The binder covers a largely helical face of the antirestriction protein ArdA from Eubacteriales, where acidic side chains lie among tyrosine, histidine and arginine. It is a nanobody, with three variable loops (CDR1 to CDR3) on a supporting framework.

Target sequence: MDAESNDYRITEMELPFAEEVDEDTTVDRLNDFYYTYESLPADLKEDYGELMCHFTSLEELHQHRHDIIHYSWCKNMADVAKHLLDNDPAFAELDERLARYFDFEAYGQYLDDNGKFIETEHGIYELP

Starting nanobody: QVQLQESGGGSVQAGGSLRLSCVASGSTFNIINMDWYRQAPGKQRELVAGIIIGSRTYYGDFVKGRFTISRDNAKNTVYLQMDSLKPEDTAVYYCAADERVGPGPTTAYWGHGTQVTVSS

In silico complex, binder last:
Amino acid sequence: MDAESNDYRITEMELPFAEEVDEDTTVDRLNDFYYTYESLPADLKEDYGELMCHFTSLEELHQHRHDIIHYSWCKNMADVAKHLLDNDPAFAELDERLARYFDFEAYGQYLDDNGKFIETEHGIYELP
Amino acid sequence: QVQLQESGGGSVQAGGSLRLSCVASGSTFNIINMDWYRQAPGKQRELVAGIIIGSRTYYGDFVKGRFTISRDNAKNTVYLQMDSLKPEDTAVYYCAADERVGPGPTTAYWGHGTQVTVSS
């Protein structure tokens, strides 16, 4: 037990990974959690709480840190759909008159139904 | 700037072994993490192994003890020892490094990759 854990309440309350820590956690293990968290890209740290709803542990989030796509400029799935299609050569070849009436909201819903997307105040994340 | 150069790839029969090396050069003082990834044709890139400098190593689920990552701190070099190789391990293997300067954002650098081919 961390007998000093009551004196470490700032650490538990101020650390985003506090749920990984209990009375059996050694100092070496706590350092491992800290370094793992600090190794995350800044945007993943900022949205850590919401991202962790979709991973079983800090280690799992960290292992996938380069597989998460952050659409920081996208407010909704229609924005994601437009971004992806704007970068799709097949869509670029579509007649402009047909492309102008394309339903990005519907395609965005299709993407959301067939993928793992989460909305945060800092944009949309696509999870692996 | 950080430059990464992989080496040690090649062809081997199933059950064989290879040792990959990745040498980091340039402004390497602020590297906090080094990883190996792989990508086979038509597949998504996937984590093979990684090391948080001064802390721990980790492995992708498919590794199942067959690969070992290690680091030579003096040379800014990471190694991937690959044993019991299977045809499914055929891929281009990429080295990656994460750099963080002070409280700033993390920047990822990628090598150009080295081909590993495992024949049955």

Residues are numbered sequentially along each chain, not by an antibody convention. All structures and outcomes here are computed predictions, untested by experiment.

At the outset, CDR1 meets the target's S39 and R65, CDR2 runs from its D32 across to Q63, CDR3 reaches E38, R65 and H66, and the framework rests on Q63 and H66. Each candidate carries substitutions in the binder and is compared with the parent, the best design up to that point.

## Candidate 1: R56N and D98E

R56N in CDR2 with D98E in CDR3 is far inferior by the score. In the parent, R56 hydrogen-bonds to the target's T36 and lies against E59, while D98 forms a salt bridge with R65 and a hydrogen bond with H66. The candidate has no reliable predicted placement. One side chain loses reach and charge and the other lengthens, and either change could be responsible.

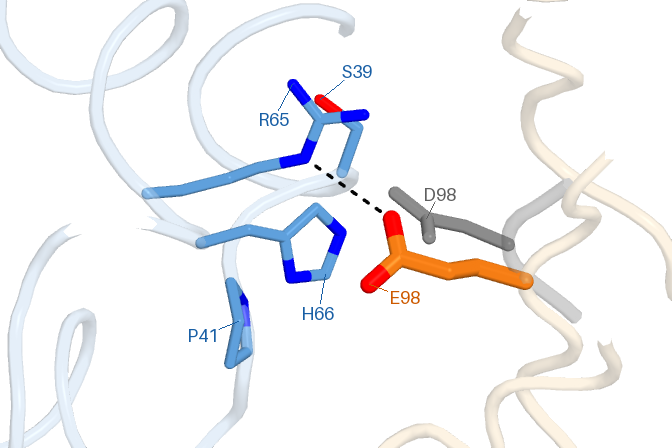
D98E near target S39, P41, R65 and H66, with the old side chain gray, the new one orange and target residues blue. These views use one predicted model apiece and draw its polar contacts as dashes; the discussion ignores those that don't recur across predictions.

## Candidate 2: I52L

The CDR2 substitution I52L is computed to be strongly unfavorable. I52 sits against the target's T36 and H62, and with leucine the complex cannot be modelled with confidence. The two residues are isomers, so this setting may be sensitive to where the side chain branches.

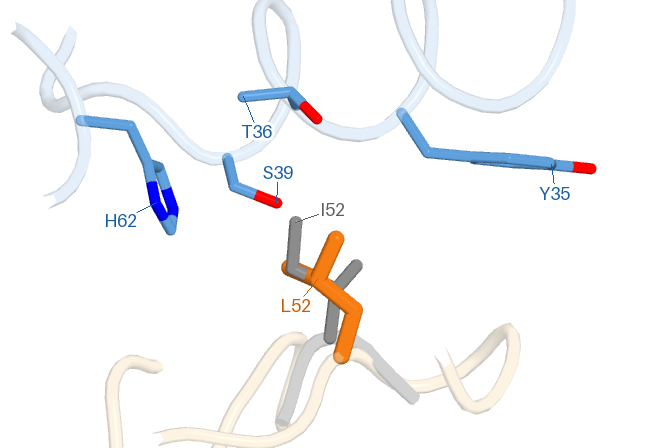
I52L laid onto the parent's pose, with target Y35, T36, S39 and H62.

## Candidate 3: G54T and R100Q

Together, G54T in CDR2 and R100Q in CDR3 are superior by the score, and this candidate becomes the parent. G54 has no lasting contact, whereas T54 fits against the target's N31, D32 and Y35 and hydrogen-bonds to D32. Q100 gives up arginine's salt bridge with target E38 but still touches and hydrogen-bonds to that residue, and no longer brings a positive charge near target K45.

The binder's I32 gains contact with Y35 and E38, and I53 with Y35. Its I52 leaves H62, S55 leaves Y35, and D98 loses its hydrogen bond to H66. The added packing and the relief of repulsion could both contribute.

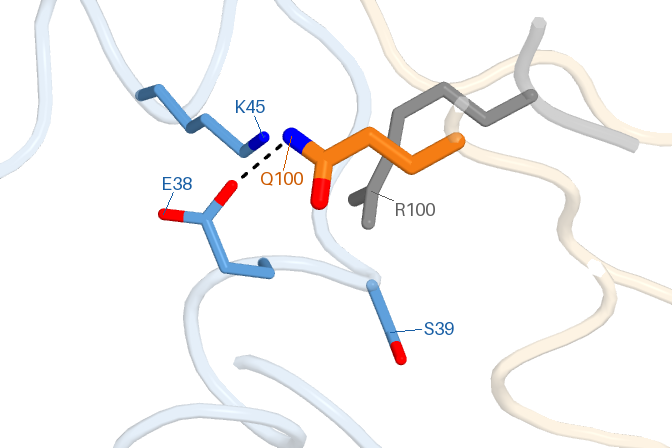
R100Q beside target E38, S39 and K45.

## Candidate 4: D35W

By the score, D35W in CDR1 is markedly inferior. The binder's D35 forms a salt bridge with target R65, and the tryptophan variant finds no dependable pose. Losing the charge, adding a bulky ring, or both may account for this.

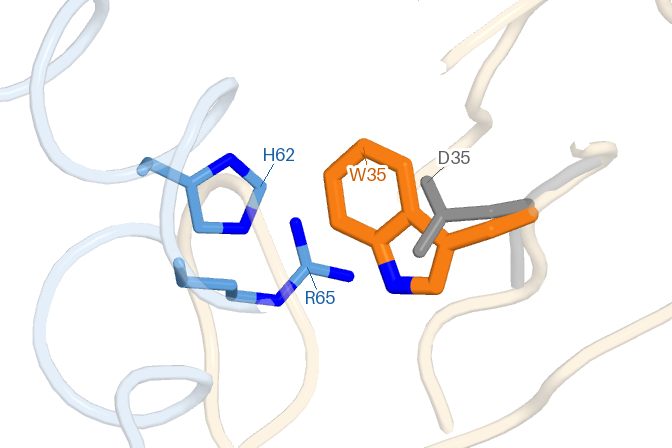
D35W laid onto the parent's pose, with target H62 and R65.

## Candidate 5: T106M

T106M in CDR3 is computed to be highly unfavorable. T106 touches the target's S39 and hydrogen-bonds to K45 and the E38 backbone. Methionine spreads over S39, L40 and P41 but makes neither bond, and the binder's Q100 loses hold of E38. The longer side chain appears to gain surface at the expense of the loop's other contacts.

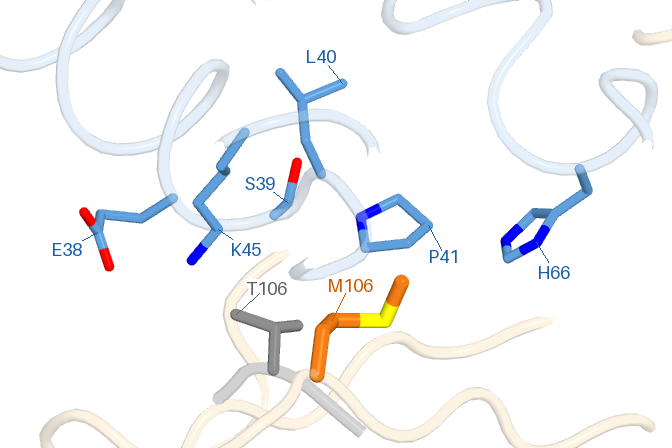
T106M among target E38, S39, L40, P41, K45 and H66.

## Candidate 6: Y58E and T106D

Combining Y58E in CDR2 with T106D in CDR3 gives a candidate far inferior by the score. Y58 lies on the target's H62 and Q63; glutamate instead hydrogen-bonds to H62 and forms a salt bridge with R65. D106 abandons threonine's contacts and only grazes H66. Binder I52 newly touches target D32, and Q100 hydrogen-bonds to Y34. These gains seem not to repay the losses, perhaps partly because two more negative charges approach an acidic protein.

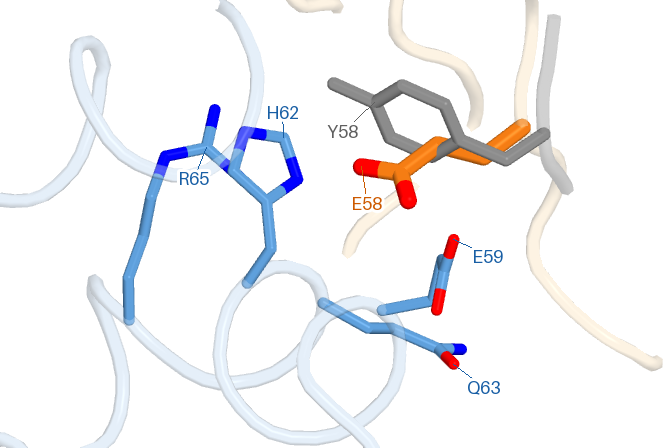
Y58E with target E59, H62, Q63 and R65.

## Candidate 7: N33Y

In CDR1, N33Y is computed to be very unfavorable. N33 rests against target S39, and with tyrosine no convincing arrangement of the complex emerges. A plausible reading is that the site lacks room for an aromatic ring.

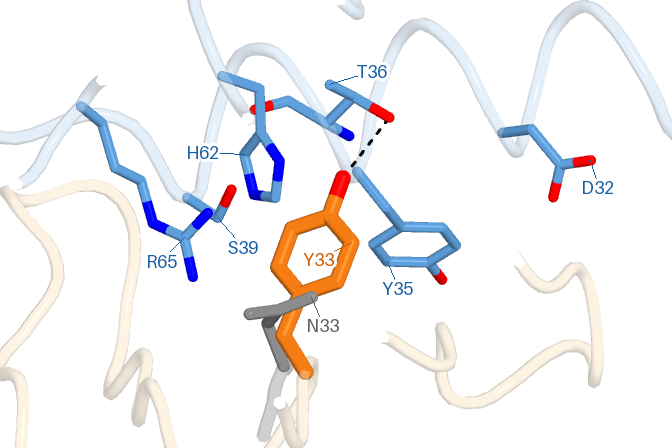
N33Y amid target D32, Y35, T36, S39, H62 and R65.

## Candidate 8: I32L and T106V

I32L in CDR1 with T106V in CDR3 is computed to be favorable, and both are carried forward. L32 keeps isoleucine's contacts with the target's Y35, E38 and S39. V106, close to threonine in shape but lacking its hydroxyl, stays on S39 without the two hydrogen bonds. Binder I52 gains contact with target D32, while Q100 stops packing against E38. The contacts do not clearly explain the gain or assign it to either substitution, but the hydrogen bonds at position 106 appear dispensable here.

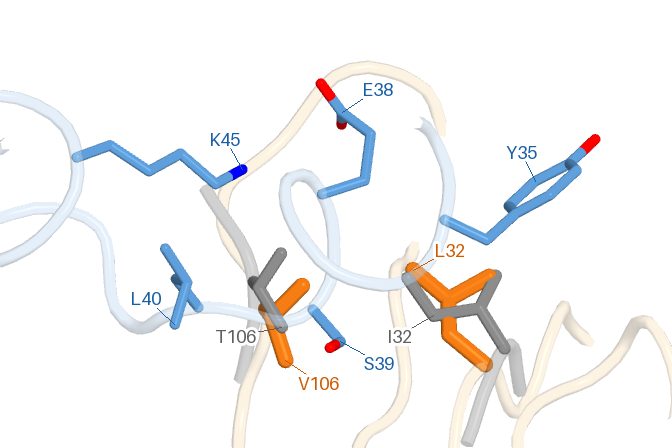
I32L and T106V with target Y35, E38, S39, L40 and K45.

## Candidate 9: Y58R

Y58R proves greatly inferior by the score. The CDR2 tyrosine covers the target's H62 and Q63, and its replacement leaves the binder's position uncertain. A flexible arginine probably cannot reproduce the ring's flat contact, and its charge may be unwelcome near target R65.

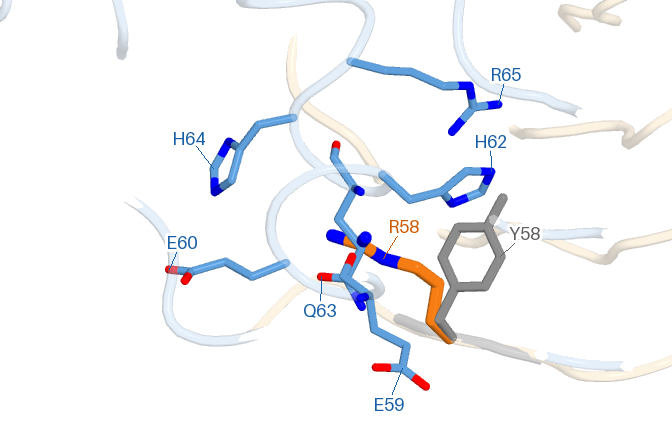
Y58R laid onto the parent's pose, with target E59, E60, H62, Q63, H64 and R65.

## Candidate 10: V106S

The computed effect of V106S in CDR3 is unfavorable. Serine retains valine's contact with target S39 and restores a hydrogen bond to the E38 backbone, while the binder's P105 gains contact with A42. Taken with the methionine result, this suggests that a compact, branched shape matters more at position 106 than a hydroxyl does.

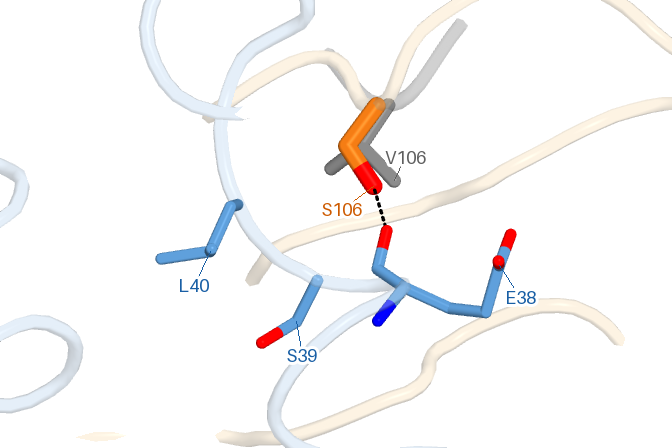
V106S beside target E38, S39 and L40.

## Candidate 11: T54S and Y58Q

Two CDR2 substitutions, T54S and Y58Q, are jointly far inferior by the score. The parent's T54 engages target N31, D32 and Y35, and its Y58 covers H62 and Q63; the candidate has no trustworthy pose. Serine removes a methyl group and glutamine a ring, so packing may suffer at both sites, though their shares cannot be separated.

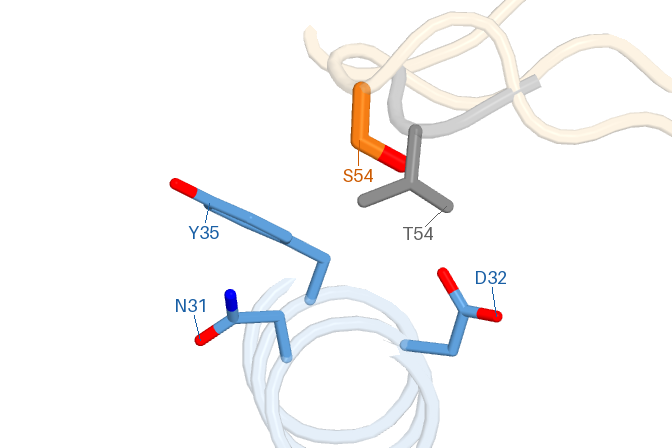
T54S with target N31, D32 and Y35.

## Candidate 12: L32T and Y58F

L32T in CDR1 paired with Y58F in CDR2 is computed to be strongly unfavorable. Threonine holds none of leucine's contacts with target Y35, E38 and S39, and phenylalanine keeps H62 but not Q63. Binder T54 no longer packs against target N31 and D32, and Q100 loses its hydrogen bond to E38. New contacts elsewhere, a salt bridge from binder R45 to D67 and V106 against P41, apparently do not compensate. The pairing leaves open whether phenylalanine alone would be tolerated.

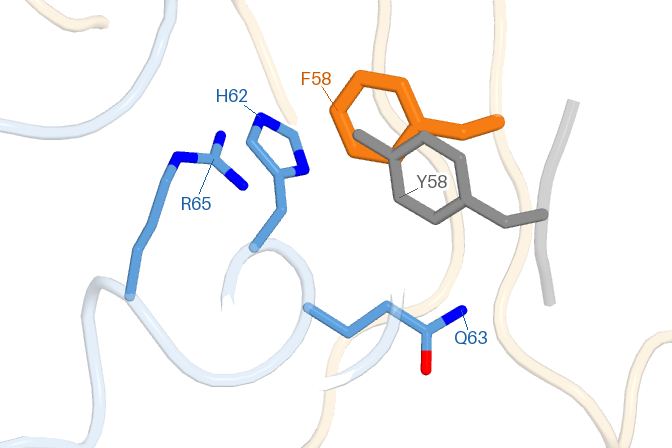
Y58F beside target H62, Q63 and R65.

## Candidate 13: N33V

N33V in CDR1 is superior by the score and passes into the parent. N33, which by now hydrogen-bonds to target H62, gives way to a valine that packs against the same histidine. The binder's R56 also gains a salt bridge with E59. Given the tyrosine result, the site seems to suit a small nonpolar group, which costs less to shield from water than an amide.

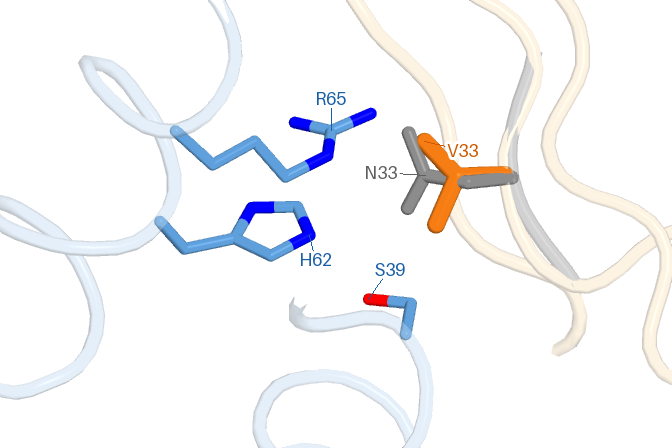
N33V with target S39, H62 and R65.

## Candidate 14: A108S

A108S in CDR3 leaves the score essentially unchanged, and the parent is retained. Alanine and serine each only brush target H66, so the added hydroxyl probably has little to gain or disturb.

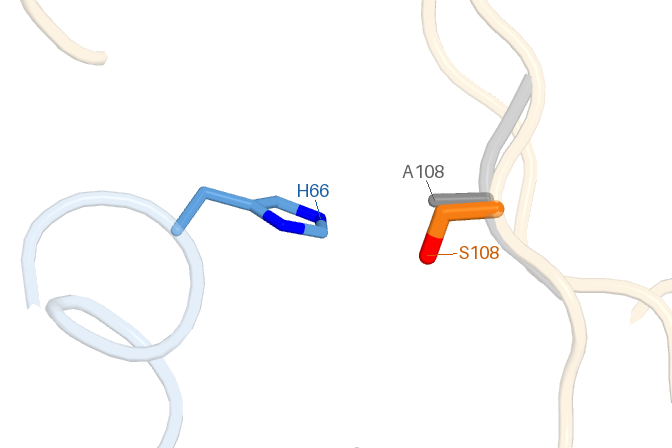
A108S near target H66.

## Candidate 15: Q100R and P105T

The CDR3 pair Q100R and P105T is computed to be about neutral and is not adopted. Arginine replaces glutamine's hydrogen bond to target E38 with packing and a salt bridge. Position 105 stays marginal, shifting from a faint contact with A42 to one with K45. The binder's G104 backbone gains a hydrogen bond to target K45, but R56 loses its salt bridge with E59, so gains and losses may cancel.

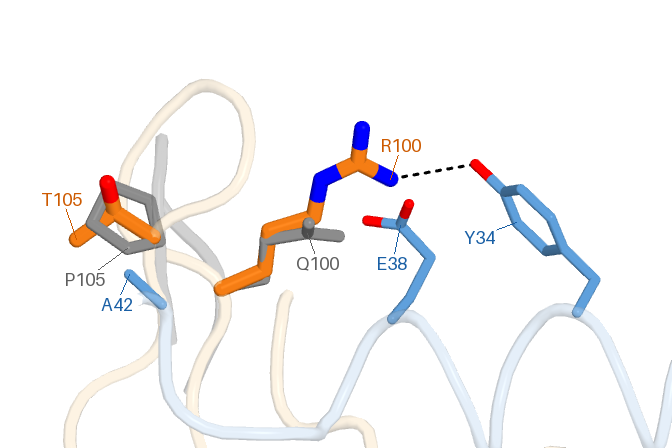
Q100R and P105T with target Y34, E38 and A42.

## Candidate 16: I52L

On the current parent, I52L is level by the score, so isoleucine stays. Both side chains touch target D32. In candidate 2 the same substitution is very costly, but there I52 lies against T36 and H62. The changed surroundings, or firmer support from the rest of the interface, may now make its branching less important.

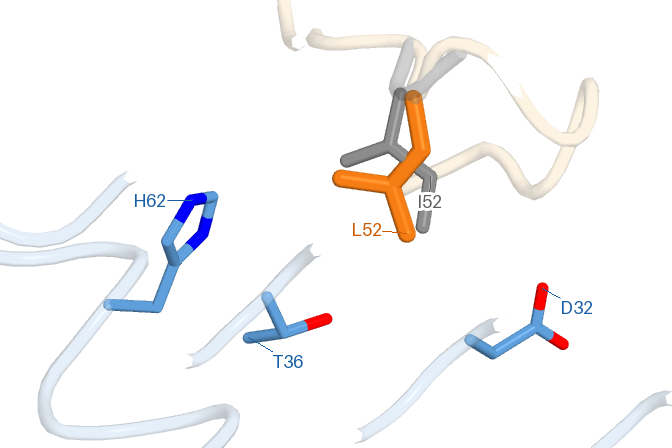
I52L with target D32, T36 and H62.

## Candidate 17: L32T and D98E

With L32T in CDR1 and D98E in CDR3, the candidate is far inferior by the score. The parent's L32 lies on target Y35, E38 and S39, and D98 pairs with R65; the variant cannot be placed reliably. Each substitution has already appeared in another poor pair, which casts suspicion on both without isolating either.

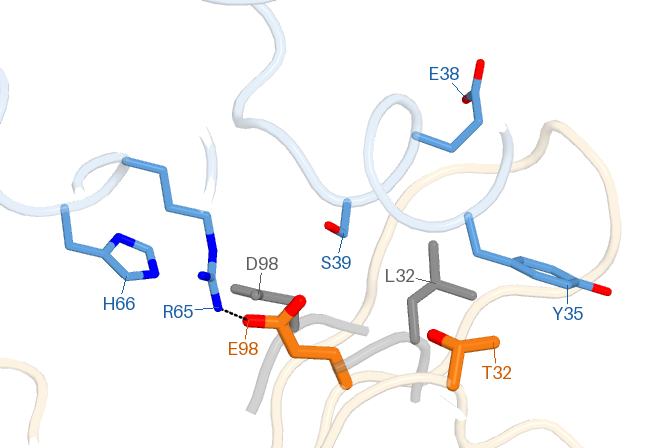
D98E and L32T with target Y35, E38, S39, R65 and H66.

## Candidate 18: I52L and Q100R

I52L in CDR2 with Q100R in CDR3 is computed to make little difference, and the parent stands. Leucine keeps the contact with target D32, and arginine exchanges a hydrogen bond to E38 for a salt bridge. Since I52L alone is neutral, glutamine and arginine appear about equally suitable at position 100 in this background.

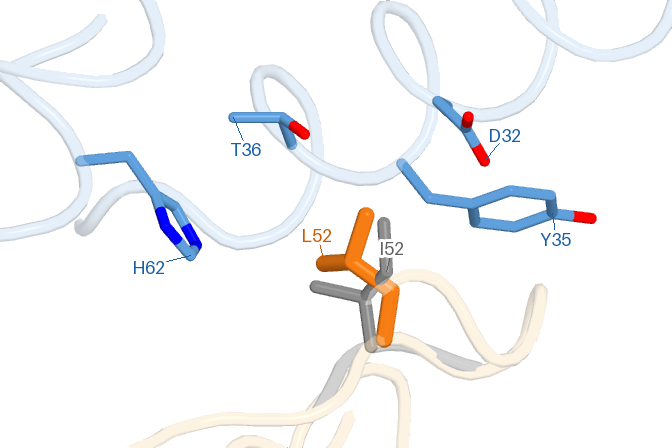
I52L among target D32, Y35, T36 and H62.

## What the target asks of a binder

The best design is candidate 13, which carries I32L, N33V, G54T, R100Q and T106V. It is far superior to the starting nanobody by the score, and its interface is predicted with confidence.

Final sequence: QVQLQESGGGSVQAGGSLRLSCVASGSTFNILVMDWYRQAPGKQRELVAGIIITSRTYYGDFVKGRFTISRDNAKNTVYLQMDSLKPEDTAVYYCAADEQVGPGPVTAYWGHGTQVTVSS

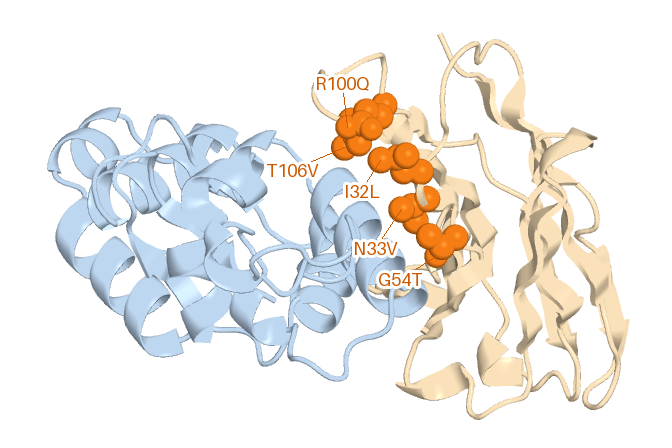
The whole final complex, with the target pale blue, the binder pale orange and side chains that differ from the start as orange spheres.

Around the target's Y35, E38 and S39, the predictions favor close packing by modest aliphatic side chains: leucine at binder position 32, isoleucine at 53 and valine at 106. Threonine at 54 adds both packing and a hydrogen bond at target D32. On H62, they favor valine at binder position 33 and tyrosine at 58, which also covers Q63.

The favored design retains the binder's D35 and D98 as partners for target R65, and R56 for D32 and E59, despite the nearby positive charge of R29. Its framework residues Y37, R45 and W110 meet H66, and L47 meets Q63, though none is varied here. Positions 52 and 100 accept isoleucine or leucine and glutamine or arginine respectively in the final background, and 108 accepts serine.

The predictions argue against bulky rings at binder positions 33 and 35, methionine or serine at 106, and arginine at 58. They also disfavor other replacements of Y58, as well as L32T, T54S, R56N, D98E and T106D, although that evidence comes only from pairs. Across this surface, a well-fitting side chain tends to be favored over one that merely adds a hydrogen bond or salt bridge.